# Design review: an antibody Fv against a Halobacillus four-helix bundle copper-binding protein

Target: MSVCDPKILVERTNLLKECADAYAYAVEVVSKNSVMAEDISRSCAEVCYQSAEECLSLDHDALAEELYNMCYQYAVLCEKIIGNNKPAYEKAQLKESS

Starting Fv, with VH and VL each numbered sequentially: VH: QVQLVESGAEVKKPGSSVKVSCKASGGSKYLHNISWVRQAPGQGPEWMGGIVLVEDETKYAPKFQGRVTITADDFAGTVYMELSSLRSEDTAMYYCAKVRARAGSAILEVWGKGTTVTVSS VL: QSVLTQPPSVSAAPGQKVTISCSGSSSNIGANYVSWYQQLPGTAPKLLIYDNKKRPSGIPDRFSGSKSGTSATLGITGLQTGDEADYYCGTKERSGNLTFVFGGGTKLTVL

Co-folded model of the target and the binder:
Amino acid sequence: MSVCDPKILVERTNLLKECADAYAYAVEVVSKNSVMAEDISRSCAEVCYQSAEECLSLDHDALAEELYNMCYQYAVLCEKIIGNNKPAYEKAQLKESS
Amino acid sequence: QVQLVESGAEVKKPGSSVKVSCKASGGSKYLHNISWVRQAPGQGPEWMGGIVLVEDETKYAPKFQGRVTITADDFAGTVYMELSSLRSEDTAMYYCAKVRARAGSAILEVWGKGTTVTVSS
Amino acid sequence: QSVLTQPPSVSAAPGQKVTISCSGSSSNIGANYVSWYQQLPGTAPKLLIYDNKKRPSGIPDRFSGSKSGTSATLGITGLQTGDEADYYCGTKERSGNLTFVFGGGTKLTVL
């Protein structure tokens, strides 16, 4: 069992927090039926995917893998929000454009 | 840098099954999102399916649904692809590939060197 | 039949430019980013272009990509004999079930 470098622990914790914040923002944007909801949620998902990969590029250990999984799950949640609300959002856009 | 290695070439009879393994040179951390792709002689690649370990989720291309099973063994650091009810058109090169997931895309970022499965009567 | 349509072959002289098209539908190329793969003779495919136009480290800028509507294009300038290969486009299918599809491939000959 290795002792985690405090600097690496803080960096990993910040990456996970970025994912949680990105997801919260995506939920807010989708709940407001923003015309930008799909684009913003995709950007939030990308933040989470990149944070997941960054967790593994730091010092590799079991914590890195667990944080990768958590960040990855936030990314998937961001993408699922788009899917769950897409019919209503697409309907509203079609009405406005026609 | 990371290298994916499939298990050795196999010759199989029609009606049997084959199970191909995939390991990563950098260890199991590169096996979190793996796709299996095959390529028959003179043909383009076909995506067979994939596994995302964090989602505990497998997906299969419709053509292979019911015949292909993708699994992982965390202790062995290995991902497996099993194809059943083999027939001659299953003769192909089989690849595992590490997938980098991106919003709105999936990237087969690193490919193994491939392994041949030959199905002959 | 492949889901994505590519010309079976293209050719050009060393130093020239070639483009390779990839035609799909609204449920794949129209909804998702495109990647391109190069397969040199006797080798595994390797990633050449991702997210429609981005290059991985080590891929020279004479390789380019673009997407418009349900079609994608790989461009190669300054052709070299070492560029002789098969080229494949690939993308997600919209189902969101991690389904992936490839083009049938284009053989590039450098004459």
């Amino acid at each position: 069992m290795s002792v985690c470098d405090p600097k690496i622990l803080v960096e990993r914790t910040n990456l996970l927090k970025e994912c949680a914040d990105a997801y919260a923002y995506a939920v807010e944007v989708v709940s407001k039926n923003s015309v930008m909801a799909e684009d913003i949620s995709r950007s939030c998902a990308e933040v989470c995917y990149q944070s997941a990969e960054e967790c593994l590029s730091l010092d590799h250990d079991a914590l890195a893998e667990e944080l990768y999984n958590m960040c990855y799950q936030y990314a998937v949640l961001c993408e699922k929000i788009i899917g769950n609300n897409k019919p209503a959002y697409e309907k509203a856009q079609l009405k406005e454009s026609s | 840098q990371v290298q994916l290695v499939e298990s050795g070439a196999e010759v199989k009879k029609p009606g049997s099954s084959v199970k191909v393994s995939c390991k990563a040179s950098g260890g199991s951390k590169y096996l979190h999102n793996i796709s299996w792709v095959r390529q028959a002689p003179g043909q383009g690649p076909e995506w067979m399916g994939g596994i995302v370990l964090v989602e505990d989720e497998t997906k299969y291309a419709p053509k292979f649904q019911g015949r292909v099973t993708i699994t992982a063994d965390d202790f062995a650091g290995t991902v497996y692809m099993e194809l059943s009810s083999l027939r001659s058109e299953d003769t192909a090169m089989y690849y595992c590939a590490k997938v980098r997931a991106r919003a709105g895309s999936a990237i087969l970022e690193v490919w193994g060197k491939g392994t041949t499965v030959t199905v002959s009567s | 039949q492949s889901v994505l349509t590519q010309p079976p072959s293209v050719s050009a002289a060393p130093g020239q430019k070639v483009t390779i098209s990839c035609s799909g539908s609204s449920s794949n190329i129209g909804a998702n980013y495109v990647s391109w793969y190069q397969q040199l003779p006797g080798t595994a495919p390797k990633l050449l272009i991702y997210d429609n136009k981005k290059r991985p480290s080590g891929i020279p800028d004479r390789f380019s990509g673009s997407k418009s509507g349900t079609s994608a294009t790989l461009g190669i300038t300054g052709l070299q004999t070492g560029d002789e290969a098969d080229y494949y486009c690939g993308t997600k299918e919209r189902s969101g079930n991690l389904t992936f599809v490839f083009g049938g491939g284009t053989k590039l000959t450098v004459l």

All structures and outcomes here were predicted by a model, not measured, and real binding may differ.

## Round 1

VH S28E changed a serine grazing target Glu65, and VH V54R a valine resting against Asn69, Tyr72 and Gln73. The predicted loss was large. The model could not place the variant reliably; possibly Glu28 repelled Glu65, or arginine crowded the valine's site.

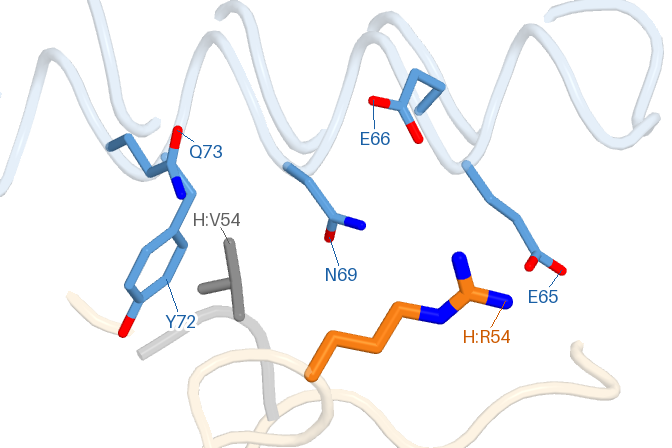
VH V54R overlaid on the parent's pose near target Asn69, Tyr72 and Gln73, with the old side chain gray, the new orange and target residues blue. Dashes in these pictures mark polar contacts in a single prediction; the discussion ignores those that don't recur across predictions.

## Round 2

VH K29V, R100E and R102F came with VL R94E. Lys29 had brushed target Leu56 and Glu65, Arg100 lay against Glu53, Arg102 formed a salt bridge with Glu46, and VL Arg94 had no steady contact. The variant ranked far worse. Its pose was uncertain, but shedding positive charge probably suited this acidic surface poorly.

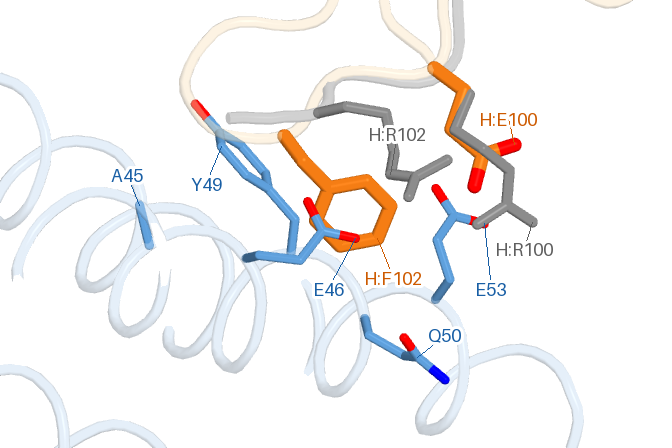
VH R102F and R100E overlaid on the parent's pose, with target Glu46, Tyr49 and Glu53.

## Round 3

VH E55Y and R100K replaced residues touching target Val76 and Glu53, respectively. Predicted binding was much weaker. No reliable pose emerged to explain it, though preserving the charge at VH 100 was not enough in this pair.

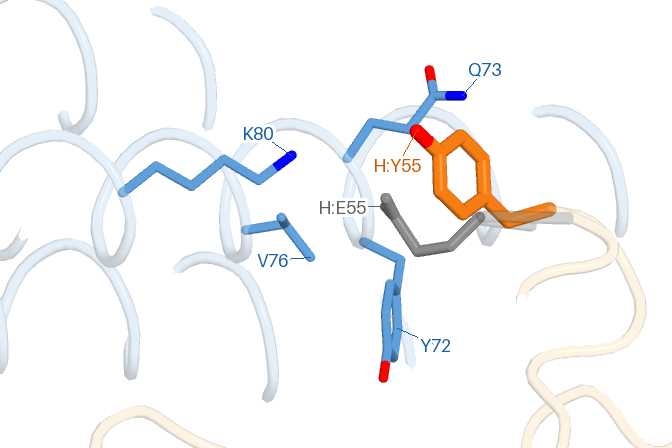
VH E55Y overlaid on the parent's pose, near target Tyr72 and Val76.

## Round 4

VH R100G removed the side chain against target Glu53, while VH A101P altered an alanine touching Tyr49 and Tyr72. The variant ranked worse. Its placement was unclear; glycine and proline both change backbone preferences and may have reshaped CDR-H3.

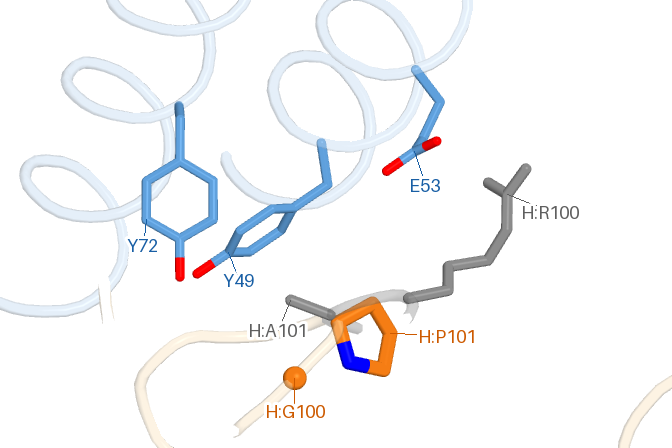
VH A101P and R100G with target Tyr49, Glu53 and Tyr72.

## Round 5

VH V54F and A101V enlarged two residues touching target Tyr72. Val54 also met Asn69 and Gln73, and Ala101 met Tyr49. By the model, the variant was much less likely to bind. With no dependable pose, crowding was only a guess.

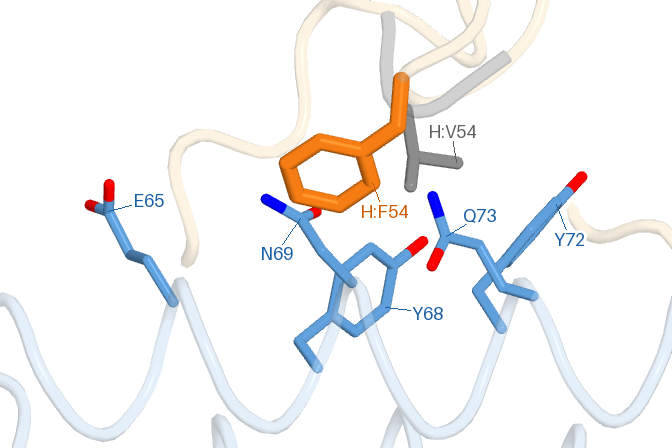
VH V54F overlaid on the parent's pose, near target Asn69, Tyr72 and Gln73.

## Round 6

VH N33L, V52D and R102T joined VL N32Y. VH Asn33 had hydrogen-bonded to target Tyr72, Val52 leaned on that residue, and Arg102 paired with Glu46; VL Asn32 had no steady partner. A large predicted loss followed. The pose was unresolved, leaving the lost salt bridge as one suspect.

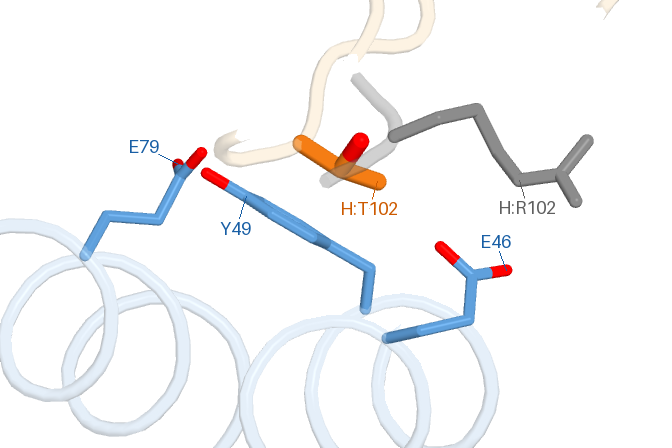
VH R102T overlaid on the parent's pose, with target Glu46, Tyr49 and Glu79.

## Round 7

VH E55F changed the contact with target Val76. VH A103P replaced an alanine that touched Arg42, Ala45 and Glu46 and hydrogen-bonded to Glu46 through its backbone. The pair ranked far worse. No pose was trustworthy, but proline lacks the backbone NH that such a bond probably needed.

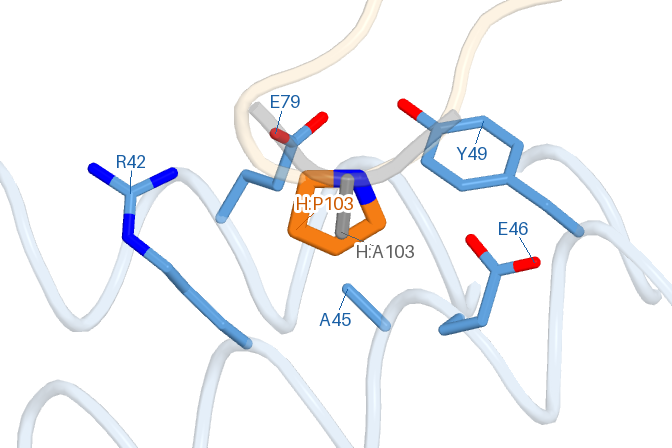
VH A103P overlaid on the parent's pose, near target Arg42, Ala45 and Glu46.

## Round 8

VH K29H, R100F and A103L came with VL K92N. Lys29 had grazed target Leu56 and Glu65, Arg100 met Glu53, Ala103 sat against Arg42, Ala45 and Glu46, and VL Lys92 brushed Glu79. Predicted binding fell sharply. The model settled on no pose; lost positive charge and added bulk were both plausible causes.

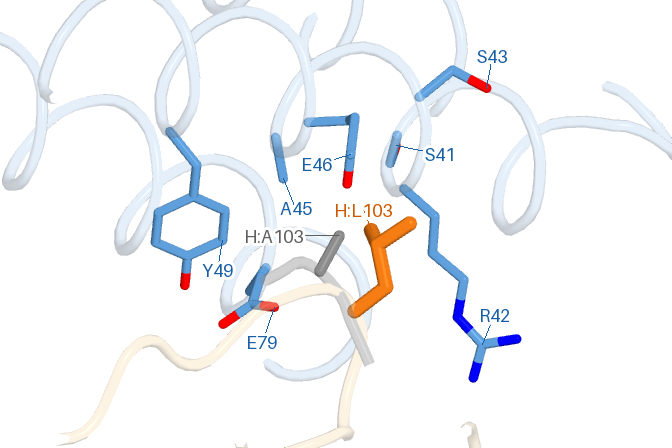
VH A103L with target Arg42, Ala45 and Glu46.

## Round 9

VH R102K and A103L altered the salt bridge to target Glu46 and the alanine bonded to it. The variant was far less likely to bind, by the model. Its pose was uncertain, but lysine kept the charge, so side-chain shape may have mattered at either position.

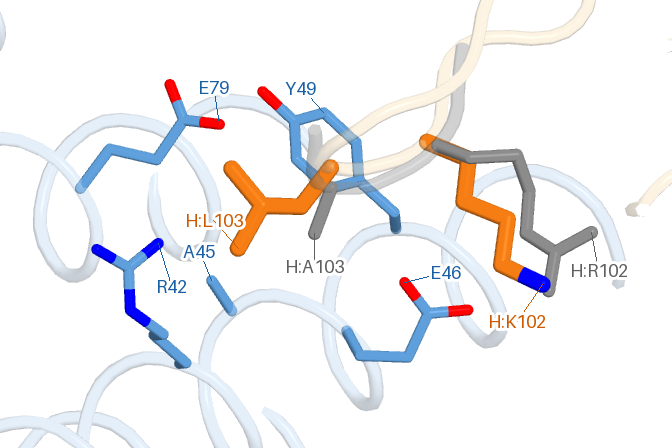
VH A103L and R102K near target Arg42, Glu46 and Tyr49.

## Round 10

VH R100H replaced the arginine against target Glu53, and VL R94F one without steady contacts. The result was a predicted loss. No pose was reliable, though reduced positive charge again offered a possible reason.

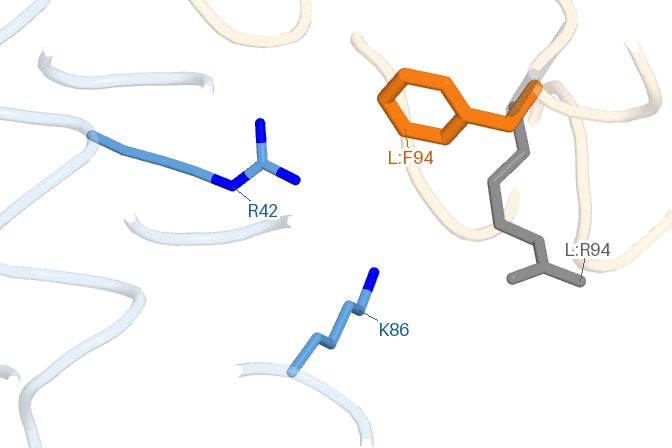
VL R94F overlaid on the parent's pose, with target Arg42 and Lys86.

## Round 11

VH H32Q, V52D and E55L changed residues lying against target Tyr68, Tyr72 and Val76, respectively. VL F100Y changed one with no steady contact. The predicted gain was large, and this variant became the parent.

In a shifted pose, VH Gln32 kept Tyr68 and hydrogen-bonded to Glu65, Asp52 hydrogen-bonded to Tyr72, and Leu55 covered both Tyr72 and Val76. VL Tyr100 still had no steady partner. VH Ser28 gained a hydrogen bond to Glu65, and Lys29 gained one to the Leu58 backbone and contact with Glu65, while Ala103 lost Ala45.

Leucine probably suited the nonpolar patch better than glutamate, and the new hydrogen bonds may have anchored the loops. No mutation could be credited alone, and V52D had also appeared in round 6's large predicted loss.

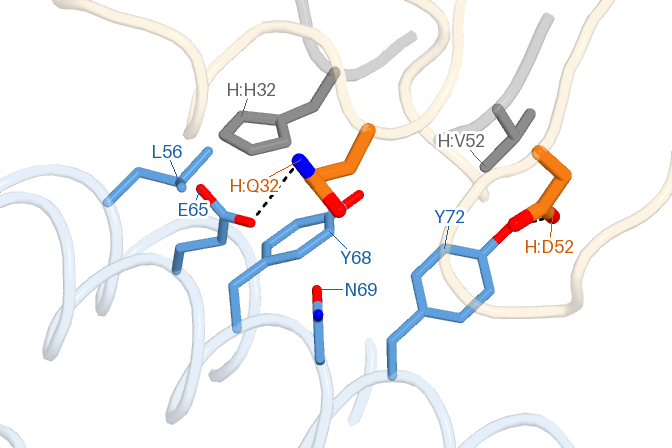
VH H32Q and V52D with target Glu65, Tyr68 and Tyr72.

## Round 12

VH R102S and A103P replaced the residues holding target Glu46 by a salt bridge and a backbone hydrogen bond. The variant ranked far below the new parent. It adopted a different pose, with both residues against Tyr49, suggesting that Glu46 had helped to position CDR-H3.

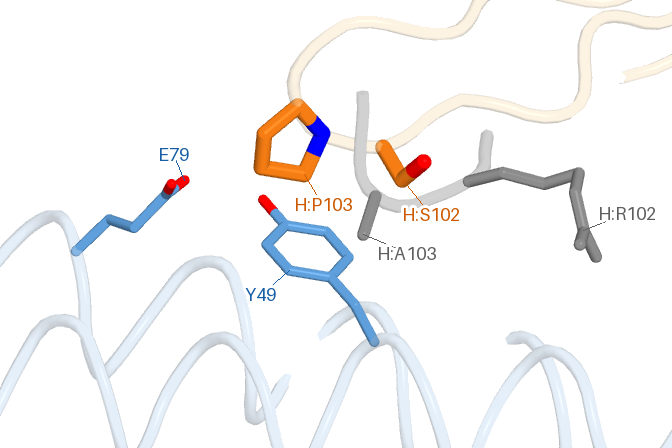
VH A103P and R102S near target Tyr49 and Glu79, with the parent overlaid on the new pose.

## Round 13

VH Q32H, R102T and E109D came with VL N32Y. Gln32 had engaged target Glu65 and Tyr68, Arg102 paired with Glu46, Glu109 sat near the like-charged Glu53, and VL Asn32 had no steady contact. Predicted binding was weaker.

The pose shifted. VH His32 hydrogen-bonded to Tyr68, but it, Ser28 and Lys29 lost their contacts with Glu65. Thr102 only skimmed Glu46, Asp109 remained near Glu53, and VL Tyr32 found no partner. Loosening the hold on Glu65 and Glu46 probably contributed.

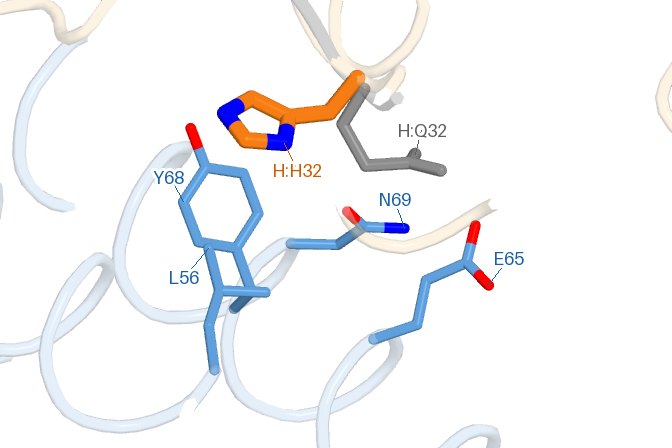
VH Q32H with target Glu65 and Tyr68.

## Round 14

VH D52A removed a side chain hydrogen-bonded to target Tyr72, and VH G104F enlarged a glycine grazing Glu79 and Tyr89. The model gave a large predicted loss. Ala52 had no steady contact, while Phe104 reached Arg42 and Ile82 and made a backbone hydrogen bond to Glu79. Those additions may not have repaid the loss at Tyr72, or the ring may itself have strained the loop.

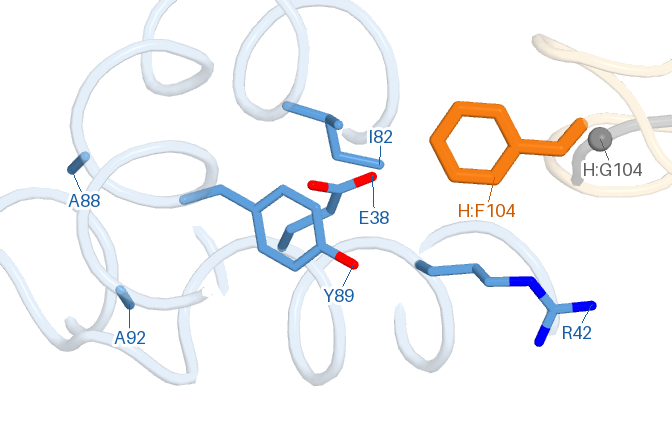
VH G104F with target Arg42, Ile82 and Tyr89.

## Round 15

VH N33L replaced another hydrogen-bond partner of target Tyr72, and VL Y33R a tyrosine with no steady contact. The ranking was essentially unchanged, so the parent stayed.

VH Leu33 rested on Tyr72, and VL Arg33 just reached Glu46. As the pose shifted, VH Ala103 regained Ala45, the Gly104 backbone bonded to Glu79, and VL Asn97 bonded to Tyr49. However, VH Lys29 and Gln32 lost packing against Glu65, and Tyr30 against Leu56. The changes seemed to cancel.

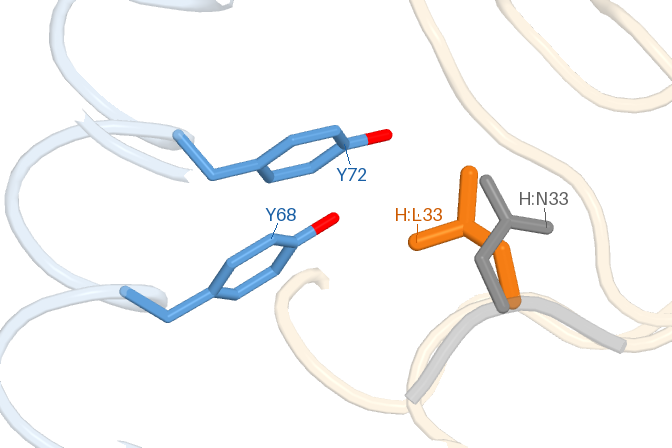
VH N33L with target Tyr68 and Tyr72.

## Round 16

VH Y30F, N33Y, R102N and A103H changed four polar contacts: Tyr30 had bonded to the backbone of target Leu56, Asn33 to Tyr72, and Arg102 and Ala103 to Glu46. The variant ranked far worse. It could not be placed reliably, perhaps because so many anchors changed together.

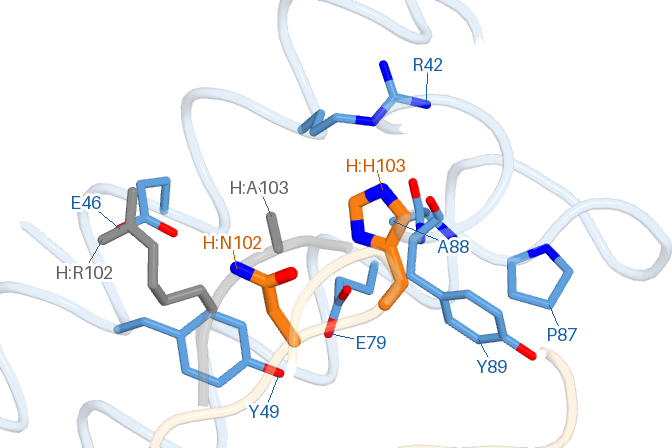
VH A103H and R102N overlaid on the parent's pose, near target Arg42, Glu46 and Tyr49.

## Round 17

VH K29R replaced a lysine that bonded to the backbone of target Leu56 and Leu58, paired with Asp61 and touched Glu65. VH R102I replaced the partner of Glu46. Predicted binding was far weaker.

In a shifted pose, Arg29 only lay against Leu56 and Glu65, and Ile102 made glancing contacts, although the Gly104 backbone bonded to Glu79. Two salt bridges had gone, and arginine's broad tip perhaps fitted less well than lysine's compact amine.

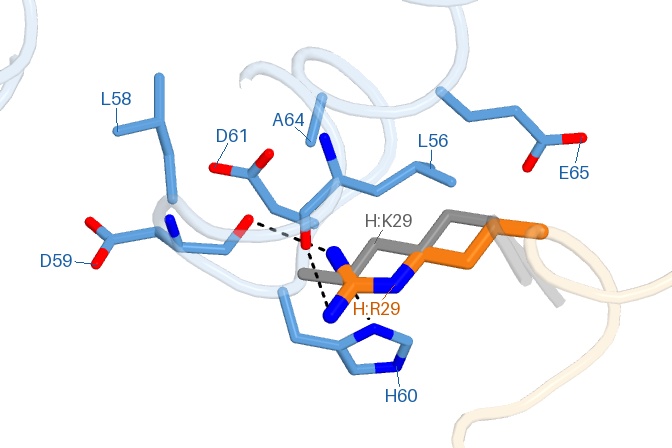
VH K29R with target Leu56, Leu58, Asp61 and Glu65.

## Round 18

VH N33L again replaced the asparagine bonded to target Tyr72, now with VH V99I at a valine grazing Glu53. The variant ranked better, and both mutations were kept.

Leu33 lay against Tyr72, while Ile99 had no steady target contact. VL Asn97 gained hydrogen bonds to Tyr49 and Tyr72, and VH Ala101 lost Tyr72. Unlike in round 15, the CDR-H1 packing against Leu56 and Glu65 survived. Leucine may have suited the ring while Asn97 supplied a polar partner, but neither mutation was tested alone.

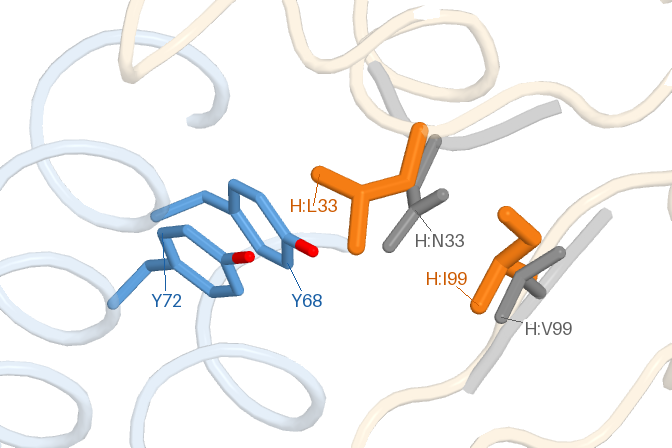
VH N33L and V99I with target Tyr68 and Tyr72.

## The final design

The round 18 variant was the best overall, ranking far above the start with a confidently predicted interface. It carried VH H32Q, N33L, V52D, E55L and V99I, and VL F100Y.

Final Fv: VH: QVQLVESGAEVKKPGSSVKVSCKASGGSKYLQLISWVRQAPGQGPEWMGGIDLVLDETKYAPKFQGRVTITADDFAGTVYMELSSLRSEDTAMYYCAKIRARAGSAILEVWGKGTTVTVSS VL: QSVLTQPPSVSAAPGQKVTISCSGSSSNIGANYVSWYQQLPGTAPKLLIYDNKKRPSGIPDRFSGSKSGTSATLGITGLQTGDEADYYCGTKERSGNLTYVFGGGTKLTVL

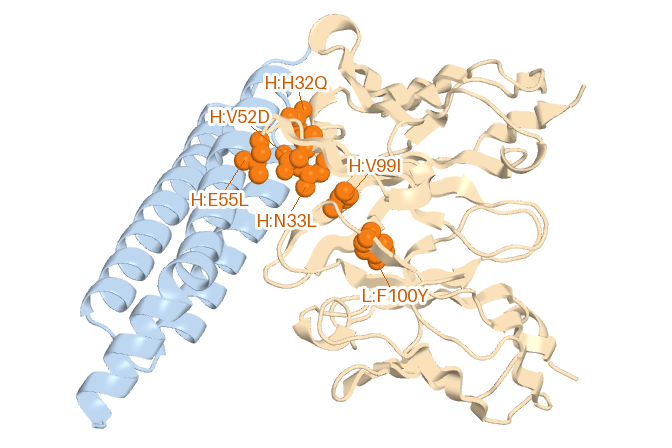
The final complex, target pale blue and binder pale orange, with side chains changed from the start as orange spheres.

## What the predictions favored

Every round combined mutations, so these preferences are inferences. At target Tyr72 and neighboring Val76, the predictions favored aliphatic side chains at VH 33, 54 and 55, with hydrogen bonds to the tyrosine from VH Asp52 and VL Asn97. Asn97 also bonded to Tyr49, against which VH Ala101 rested.

The acidic surroundings favored positive and polar partners: VH Lys29 for Asp61 and the nearby backbone, Ser28 and Gln32 for Glu65, Lys98 and Arg100 for Glu53, and Arg102 with the Ala103 backbone for Glu46. VH Glu109 remained near Glu53, a possible repulsion that aspartate did not remove.

Every variant replacing VH Arg100 or Arg102 ranked worse, even with lysine. The predictions also argued against proline or added bulk at VH 101 and 103, and against aromatic rings at VH 54 and 55.